The starting design is a 68-residue minibinder directed at a homing endonuclease from Kyanoviridae, possibly just one domain of that protein.

Target sequence: MSTTGRVSGKSNTFCIQYWKVGDAANPKVMRRINADGMVISAKKYDEVFFYNRMEHAIDDMRWFYDNGFDGKIKKCCKGRNGNFWLI

Starting binder sequence: LSKKRKEIVMNVEVLPVPKKKAPKVIEKVRKILIKKGAIVIEFYLRPVKGKPNLEYLFIYSEYEVEEQ

No binder described here has been made or tested, and all structures and binding effects are predictions.

The binder lays three strands against the target. On the first, M10 packs against target F14, I73, K74 and K75, V12 against target M54 and I73, and V14 against target Y65. The second and third strands cover a target helix running through M54, I58, R62 and Y65, using binder Y44, R46, P47, Y56, F58 and Y60. Binder R46 also forms a salt bridge with target D59, while binder Y56 and the backbone of binder K49 hydrogen-bond to target D66.

Each trial makes its replacements in the baseline, the best binder so far.

## Trial 1: L33V

The L33V variant is predicted to leave the binder about as able to bind the target. Position 33 lies in the binder's first helix, where neither leucine nor the smaller valine makes steady target contact, which probably explains the indifference. The baseline is unchanged.

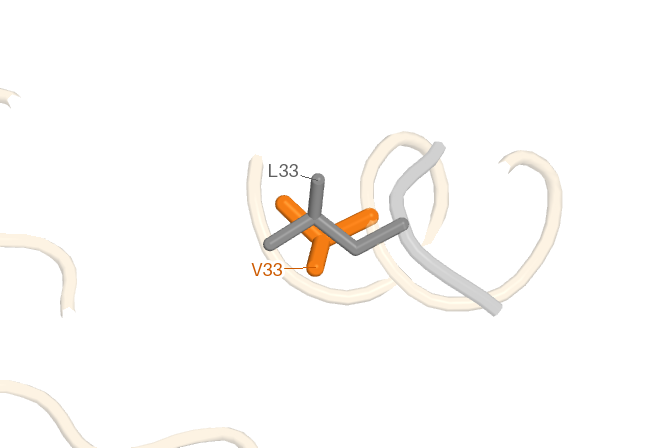
Binder L33V, with no target residue near enough to draw; close-ups show old side chains in gray, new ones in orange and target residues in blue. Only one of the repeated predictions is pictured each time, with dashes for its possible hydrogen bonds; the description keeps to bonds found in a majority of the models.

## Trial 2: Y56L

Following Y56L, the modelled complex is far less stable. Binder Y56, on the third strand, packs against target R62 and Y65 and hydrogen-bonds to D66. Leucine offers neither a broad ring nor a hydroxyl, and either loss may matter, though the variant cannot be placed reliably on the target. Tyrosine stays.

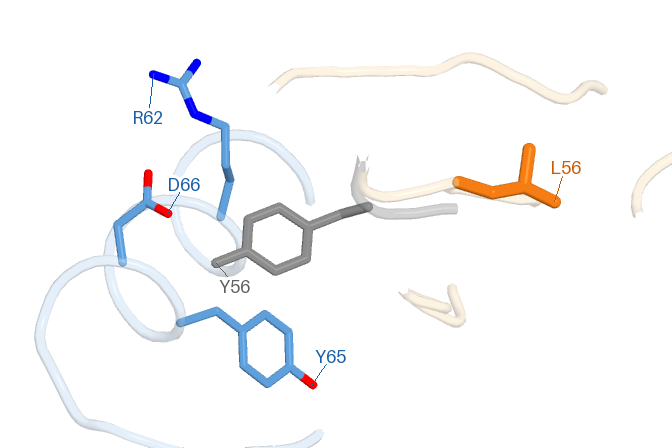
Y56L overlaid on the baseline pose, beside target R62, Y65 and D66.

## Trial 3: M10Y and V48L

Under M10Y and V48L, the interface is expected to weaken. Binder M10 fits a flexible side chain against target F14 and the I73 to K75 strand, where a rigid ring might fit poorly. Binder V48, in a loop, only grazes target D66. With two changes and an uncertain pose, the cause is unresolved. Neither is kept.

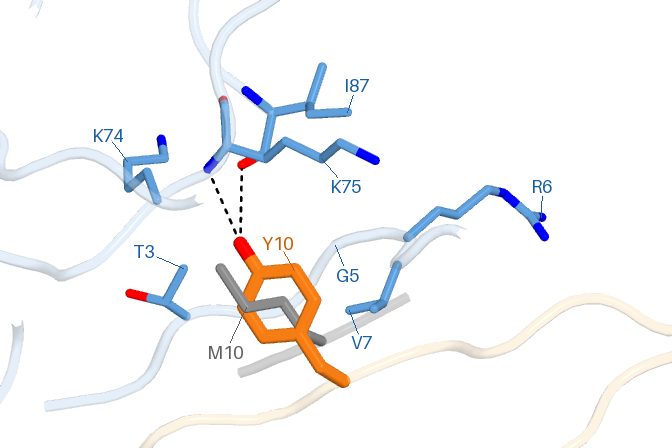
M10Y near target residues including R6, V7, K74 and K75.

## Trial 4: V48A and K49Y

Should V48A and K49Y be adopted, the target is predicted to be held far more weakly. Binder K49 rests against target D66 and hydrogen-bonds to it through the backbone. Tyrosine could in principle keep that bond, but it removes a positive charge near the acid, while alanine may alter the loop. No dependable pose tests either idea, and the baseline stands.

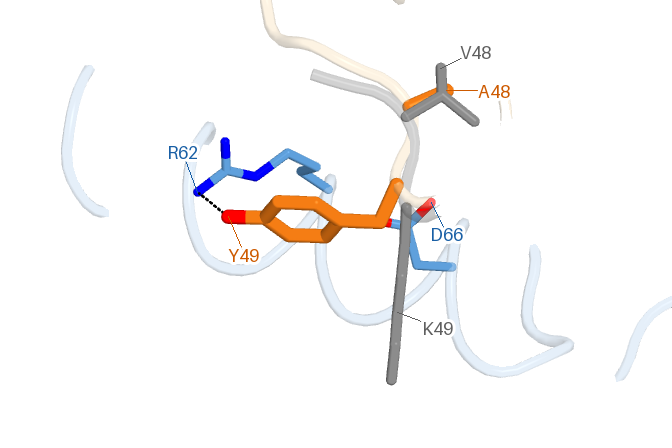
V48A and K49Y beside target R62 and D66.

## Trial 5: Y56T and Y60M

All told, the variant with Y56T and Y60M has about the same computed binding. The pose shifts: binder T56 hydrogen-bonds to target R62 in place of the tyrosine's contacts, and binder M60 only brushes target M54, which Y60 packs against. Binder M10 also loses target I73, and binder P47 loses target R62.

The ring at 56 is evidently dispensable in this pairing, perhaps because threonine, unlike leucine, still offers a hydroxyl. The baseline keeps both tyrosines.

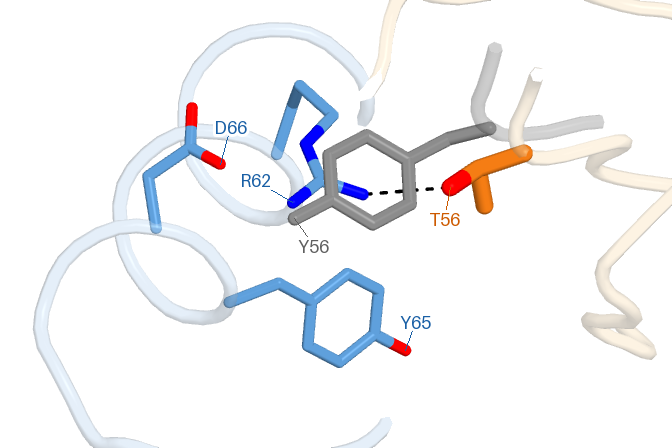
Y56T beside target R62, Y65 and D66.

## Trial 6: Y44L

Y44L is expected to leave the binder much less able to bind. On the second strand, binder Y44 spreads across target M54, E55 and I58. Leucine remains hydrophobic but may be too short to cover that patch, an inference made without a trustworthy pose for the variant. Y44 is retained.

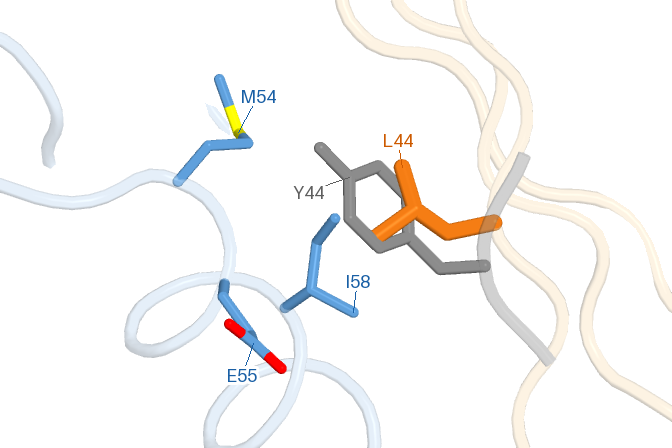
Y44L beside target M54, E55 and I58.

## Trial 7: Y56W and F58M

Following Y56W and F58M, predicted stability of the complex falls sharply. Binder F58, on the third strand, packs against target I58, M61, R62 and Y65. Methionine gives up that flat ring, while tryptophan adds bulk at 56 and removes the hydroxyl. Either could spoil the fit, and the variant's placement is uncertain. Both are dropped.

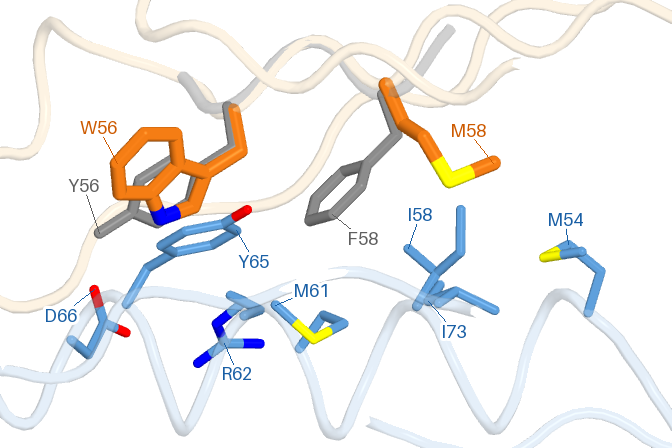
Y56W and F58M overlaid on the baseline pose, near target I58, M61, R62, Y65 and D66.

## Trial 8: Y44S and E62I

Under Y44S and E62I, the modelled interface becomes much weaker. Serine has a hydroxyl but little surface to lay over target M54, E55 and I58, so the result fits a need for the ring at binder position 44. Binder E62, on the third strand, has no steady target contact, yet its replacement may contribute. No clear pose emerges, and the baseline holds.

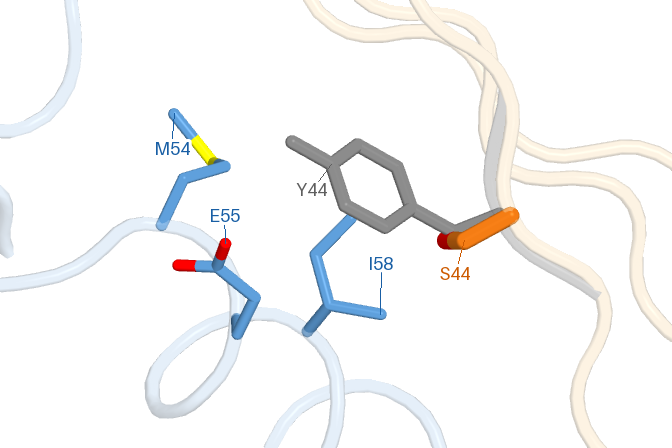
Y44S overlaid on the baseline pose, beside target M54, E55 and I58.

## Trial 9: K49E and Y60F

With K49E and Y60F adopted, the target is expected to be held more weakly. Glutamate at binder position 49 would put a negative charge near target D66, inviting repulsion. Phenylalanine at 60 keeps a ring for target M54 and loses only the hydroxyl. Charge is a plausible cause, but the pose is doubtful and neither change is isolated. Neither carries forward.

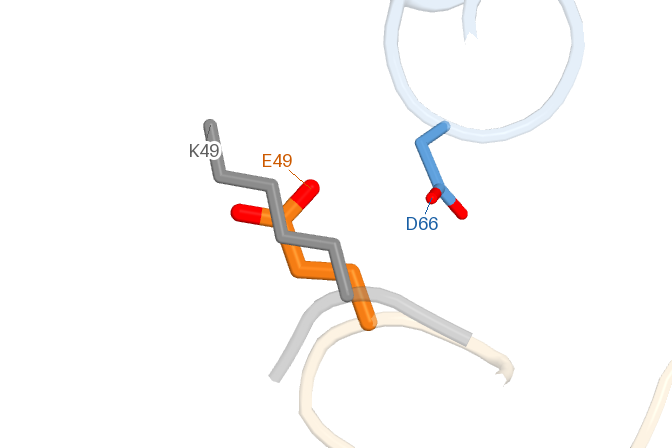
K49E beside target D66.

## Trial 10: M10I and P47D

Overall, the variant with M10I and P47D is computed to bind more weakly. The shorter, branched I10 still packs against target F14 and K75 but loses I73 and K74. Binder P47 packs against target R62 and makes a backbone hydrogen bond to it; D47, despite its complementary charge, only skims target R62 and D66. Either loss could account for the decline, and the baseline remains.

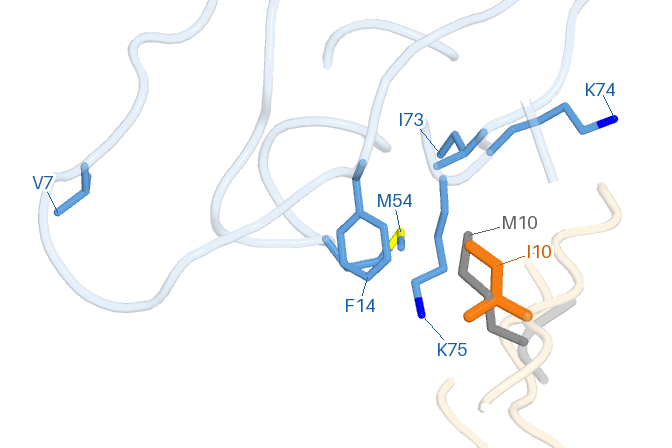
M10I among target residues including F14, I73, K74 and K75.

## Trial 11: Y60T and E62Y

Y60T and E62Y together are predicted to leave the binder far less able to bind. Threonine may be too small to reach target M54 as binder Y60 does, while tyrosine introduces a large ring at binder position 62, previously without steady contact. The variant has no reliable pose to distinguish these effects and is set aside.

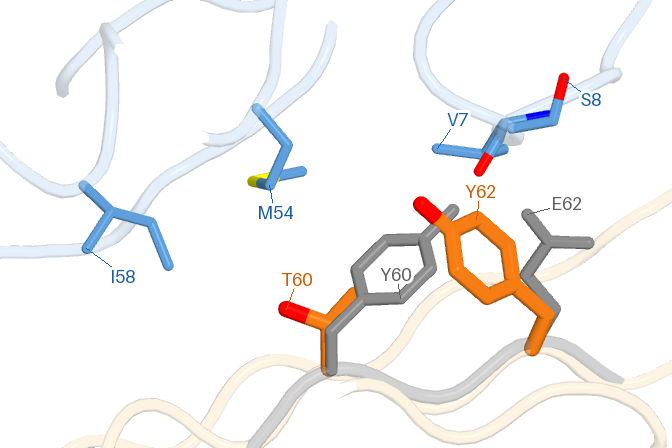
Y60T and E62Y overlaid on the baseline pose, near target V7, S8, M54 and I58.

## Trial 12: R46D and F58M

Following R46D and F58M, the computed complex is much less stable. Binder R46 lies along target I58 and R62 and pairs with D59. Aspartate shortens the side chain and would set like charges together, while F58M again removes a ring from the target helix. Both are plausible causes, with the pose unresolved. The baseline is unchanged.

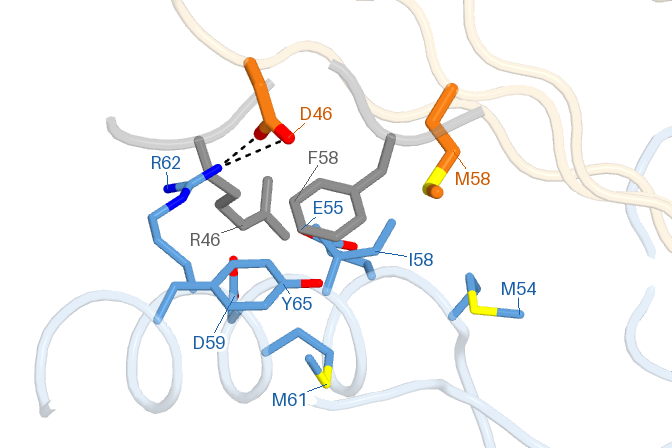
R46D and F58M near target I58, D59, M61, R62 and Y65.

## Trial 13: R46H

Under R46H, the interface is predicted to weaken greatly. Histidine is shorter than arginine and mostly uncharged at neutral pH, so it probably cannot reproduce the salt bridge to target D59 or the packing on I58 and R62. Its placement is uncertain, but this lone replacement shows that binder position 46 is sensitive in itself. Arginine stays.

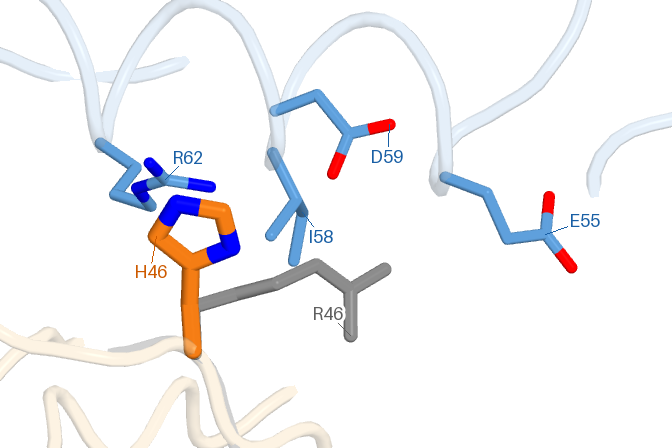
R46H overlaid on the baseline pose, beside target E55, I58, D59 and R62.

## Trial 14: E62Y

Should E62Y be adopted alone, the target is expected to be held about equally tightly. The binder takes a different pose, with Y62 just grazing target K72 where the glutamate had no steady partner. This suggests that the loss in trial 11 comes from Y60T or from the combination. E62Y is not kept.

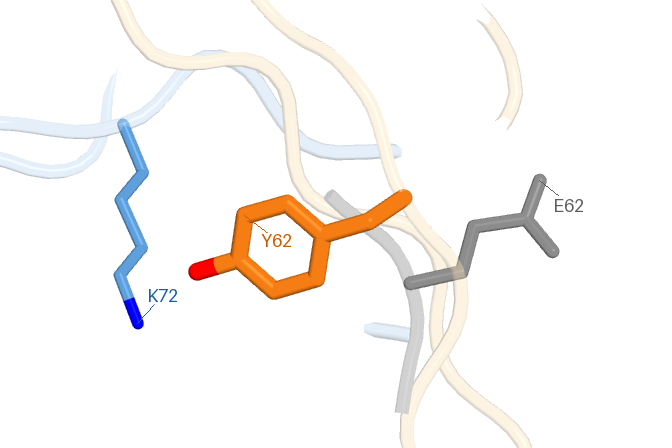
E62Y near target K72, with the baseline binder overlaid on the new pose.

## Trial 15: V14T and P47G

Taken together, V14T and P47G give stronger predicted binding. Threonine is close to valine in shape, and binder T14 keeps the packing on target Y65 while adding a hydrogen bond to it. Binder G47 gives up proline's packing on target R62 but preserves the backbone hydrogen bond. The added bond may help, as may a freer backbone, but their shares cannot be separated. This variant becomes the baseline.

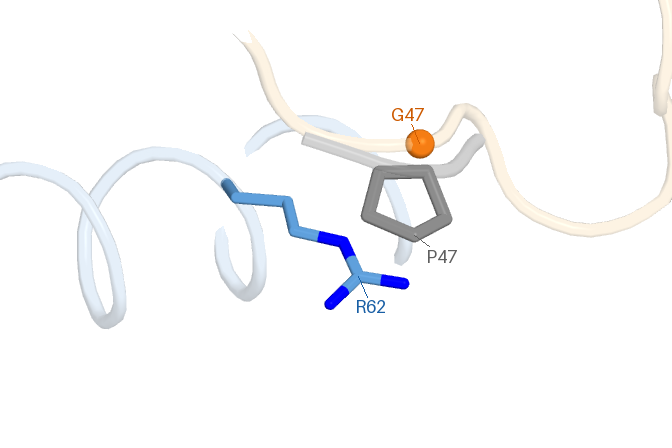
P47G beside target R62.

## Trial 16: K20E

K20E is predicted to leave the binder better able to bind. Position 20, in the binder's first helix, makes no steady target contact as either lysine or glutamate, so contacts do not explain the gain. Reversing the charge might steady the helix or improve long-range electrostatics. K20E joins V14T and P47G in the baseline.

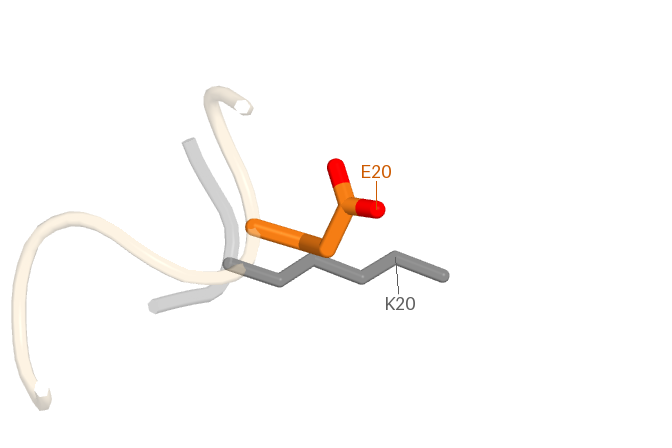
K20E, with no target residue near enough to draw.

## Trial 17: K4R and Y63L

Following K4R and Y63L, the modelled complex loses much of its stability. Neither binder K4, in a loop, nor binder Y63, on the third strand, steadily touches the target, and the variant has no convincing pose. Contacts offer no explanation, though an effect on the binder's fold is possible. Both are discarded.

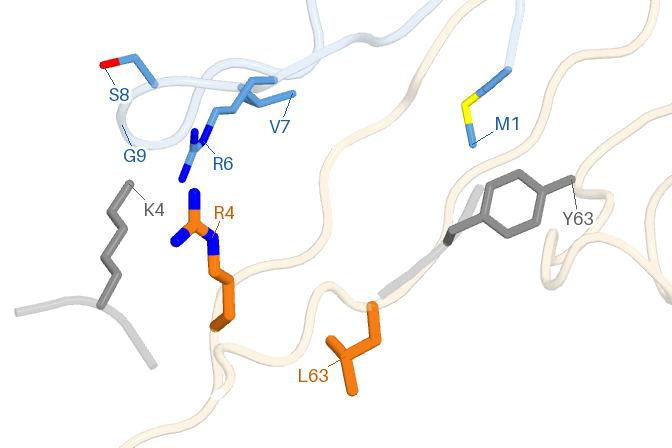
K4R and Y63L overlaid on the baseline pose, near target M1, R6, V7, S8 and G9.

## Trial 18: E7V

Under E7V, the interface is expected to become far weaker. In the current baseline, binder E7 on the first strand packs against target R6 and forms a salt bridge with it. Valine makes no steady contact, and the pose shifts. A new salt bridge between binder E13 and target K72 apparently fails to compensate. E7 stays.

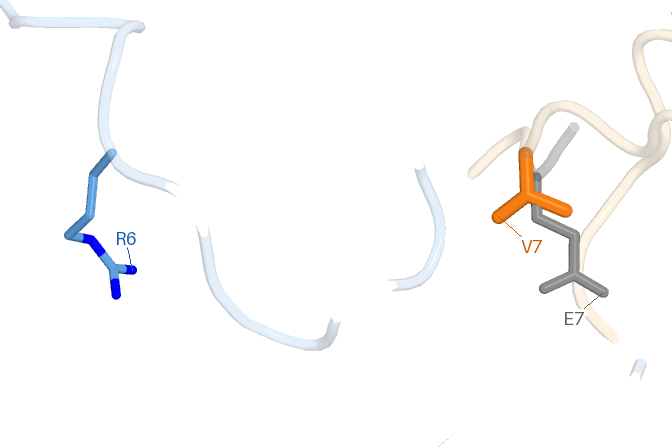
E7V beside target R6.

## Trial 19: K49F and Y63K

With K49F and Y63K in place, the predicted hold on the target is much weaker. Phenylalanine removes the binder's positive charge near target D66, and lysine replaces a tyrosine that has no steady target contact. Both positions have featured in earlier unfavorable pairs, so either could be responsible, and the pose is uncertain. The baseline stands.

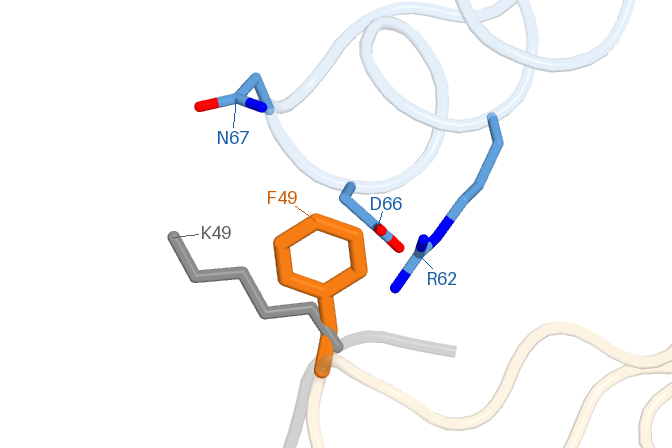
K49F overlaid on the baseline pose, beside target R62, D66 and N67.

## The final design

The best design overall comes from trial 16 and carries V14T, K20E and P47G. Its predicted binding is far better than that of the start, and its interface is modelled with confidence.

Final binder sequence: LSKKRKEIVMNVETLPVPKEKAPKVIEKVRKILIKKGAIVIEFYLRGVKGKPNLEYLFIYSEYEVEEQ

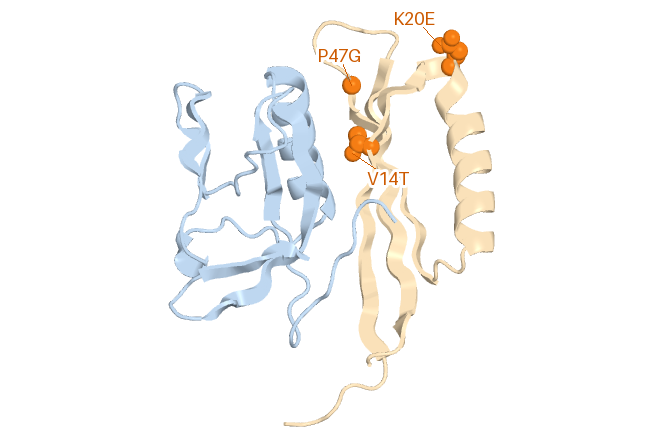
The final complex, with the target in pale blue, the binder in pale orange and side chains that differ from the start as orange spheres.

## What the target wants

The predictions favor broad hydrophobic coverage of the target helix, with binder Y44 over target M54, E55 and I58, binder F58 over target I58, M61, R62 and Y65, and binder Y60 against target M54. Binder M10 and V12 extend this packing to target I73. Support for the ring is clearest at 44, since 10, 58 and 60 are changed only in pairs and 12 is never varied.

Around that packing, they favor matched polar partners: arginine at binder position 46 for target D59, glutamate at 7 for target R6, which binder E67 also pairs with, and a hydroxyl-bearing side chain at 56, where tyrosine bonds to target D66. Threonine at 14, bonded to target Y65, is favored together with glycine at 47, whose backbone bonds to target R62. Glutamate is preferred to lysine at 20, away from the interface.

The clearest things to avoid are leucine at binder position 44 or 56, histidine at 46 and valine at 7. On weaker evidence from paired replacements, the predictions also discourage shrinking position 60 to threonine or giving up binder F58, K49 or Y63.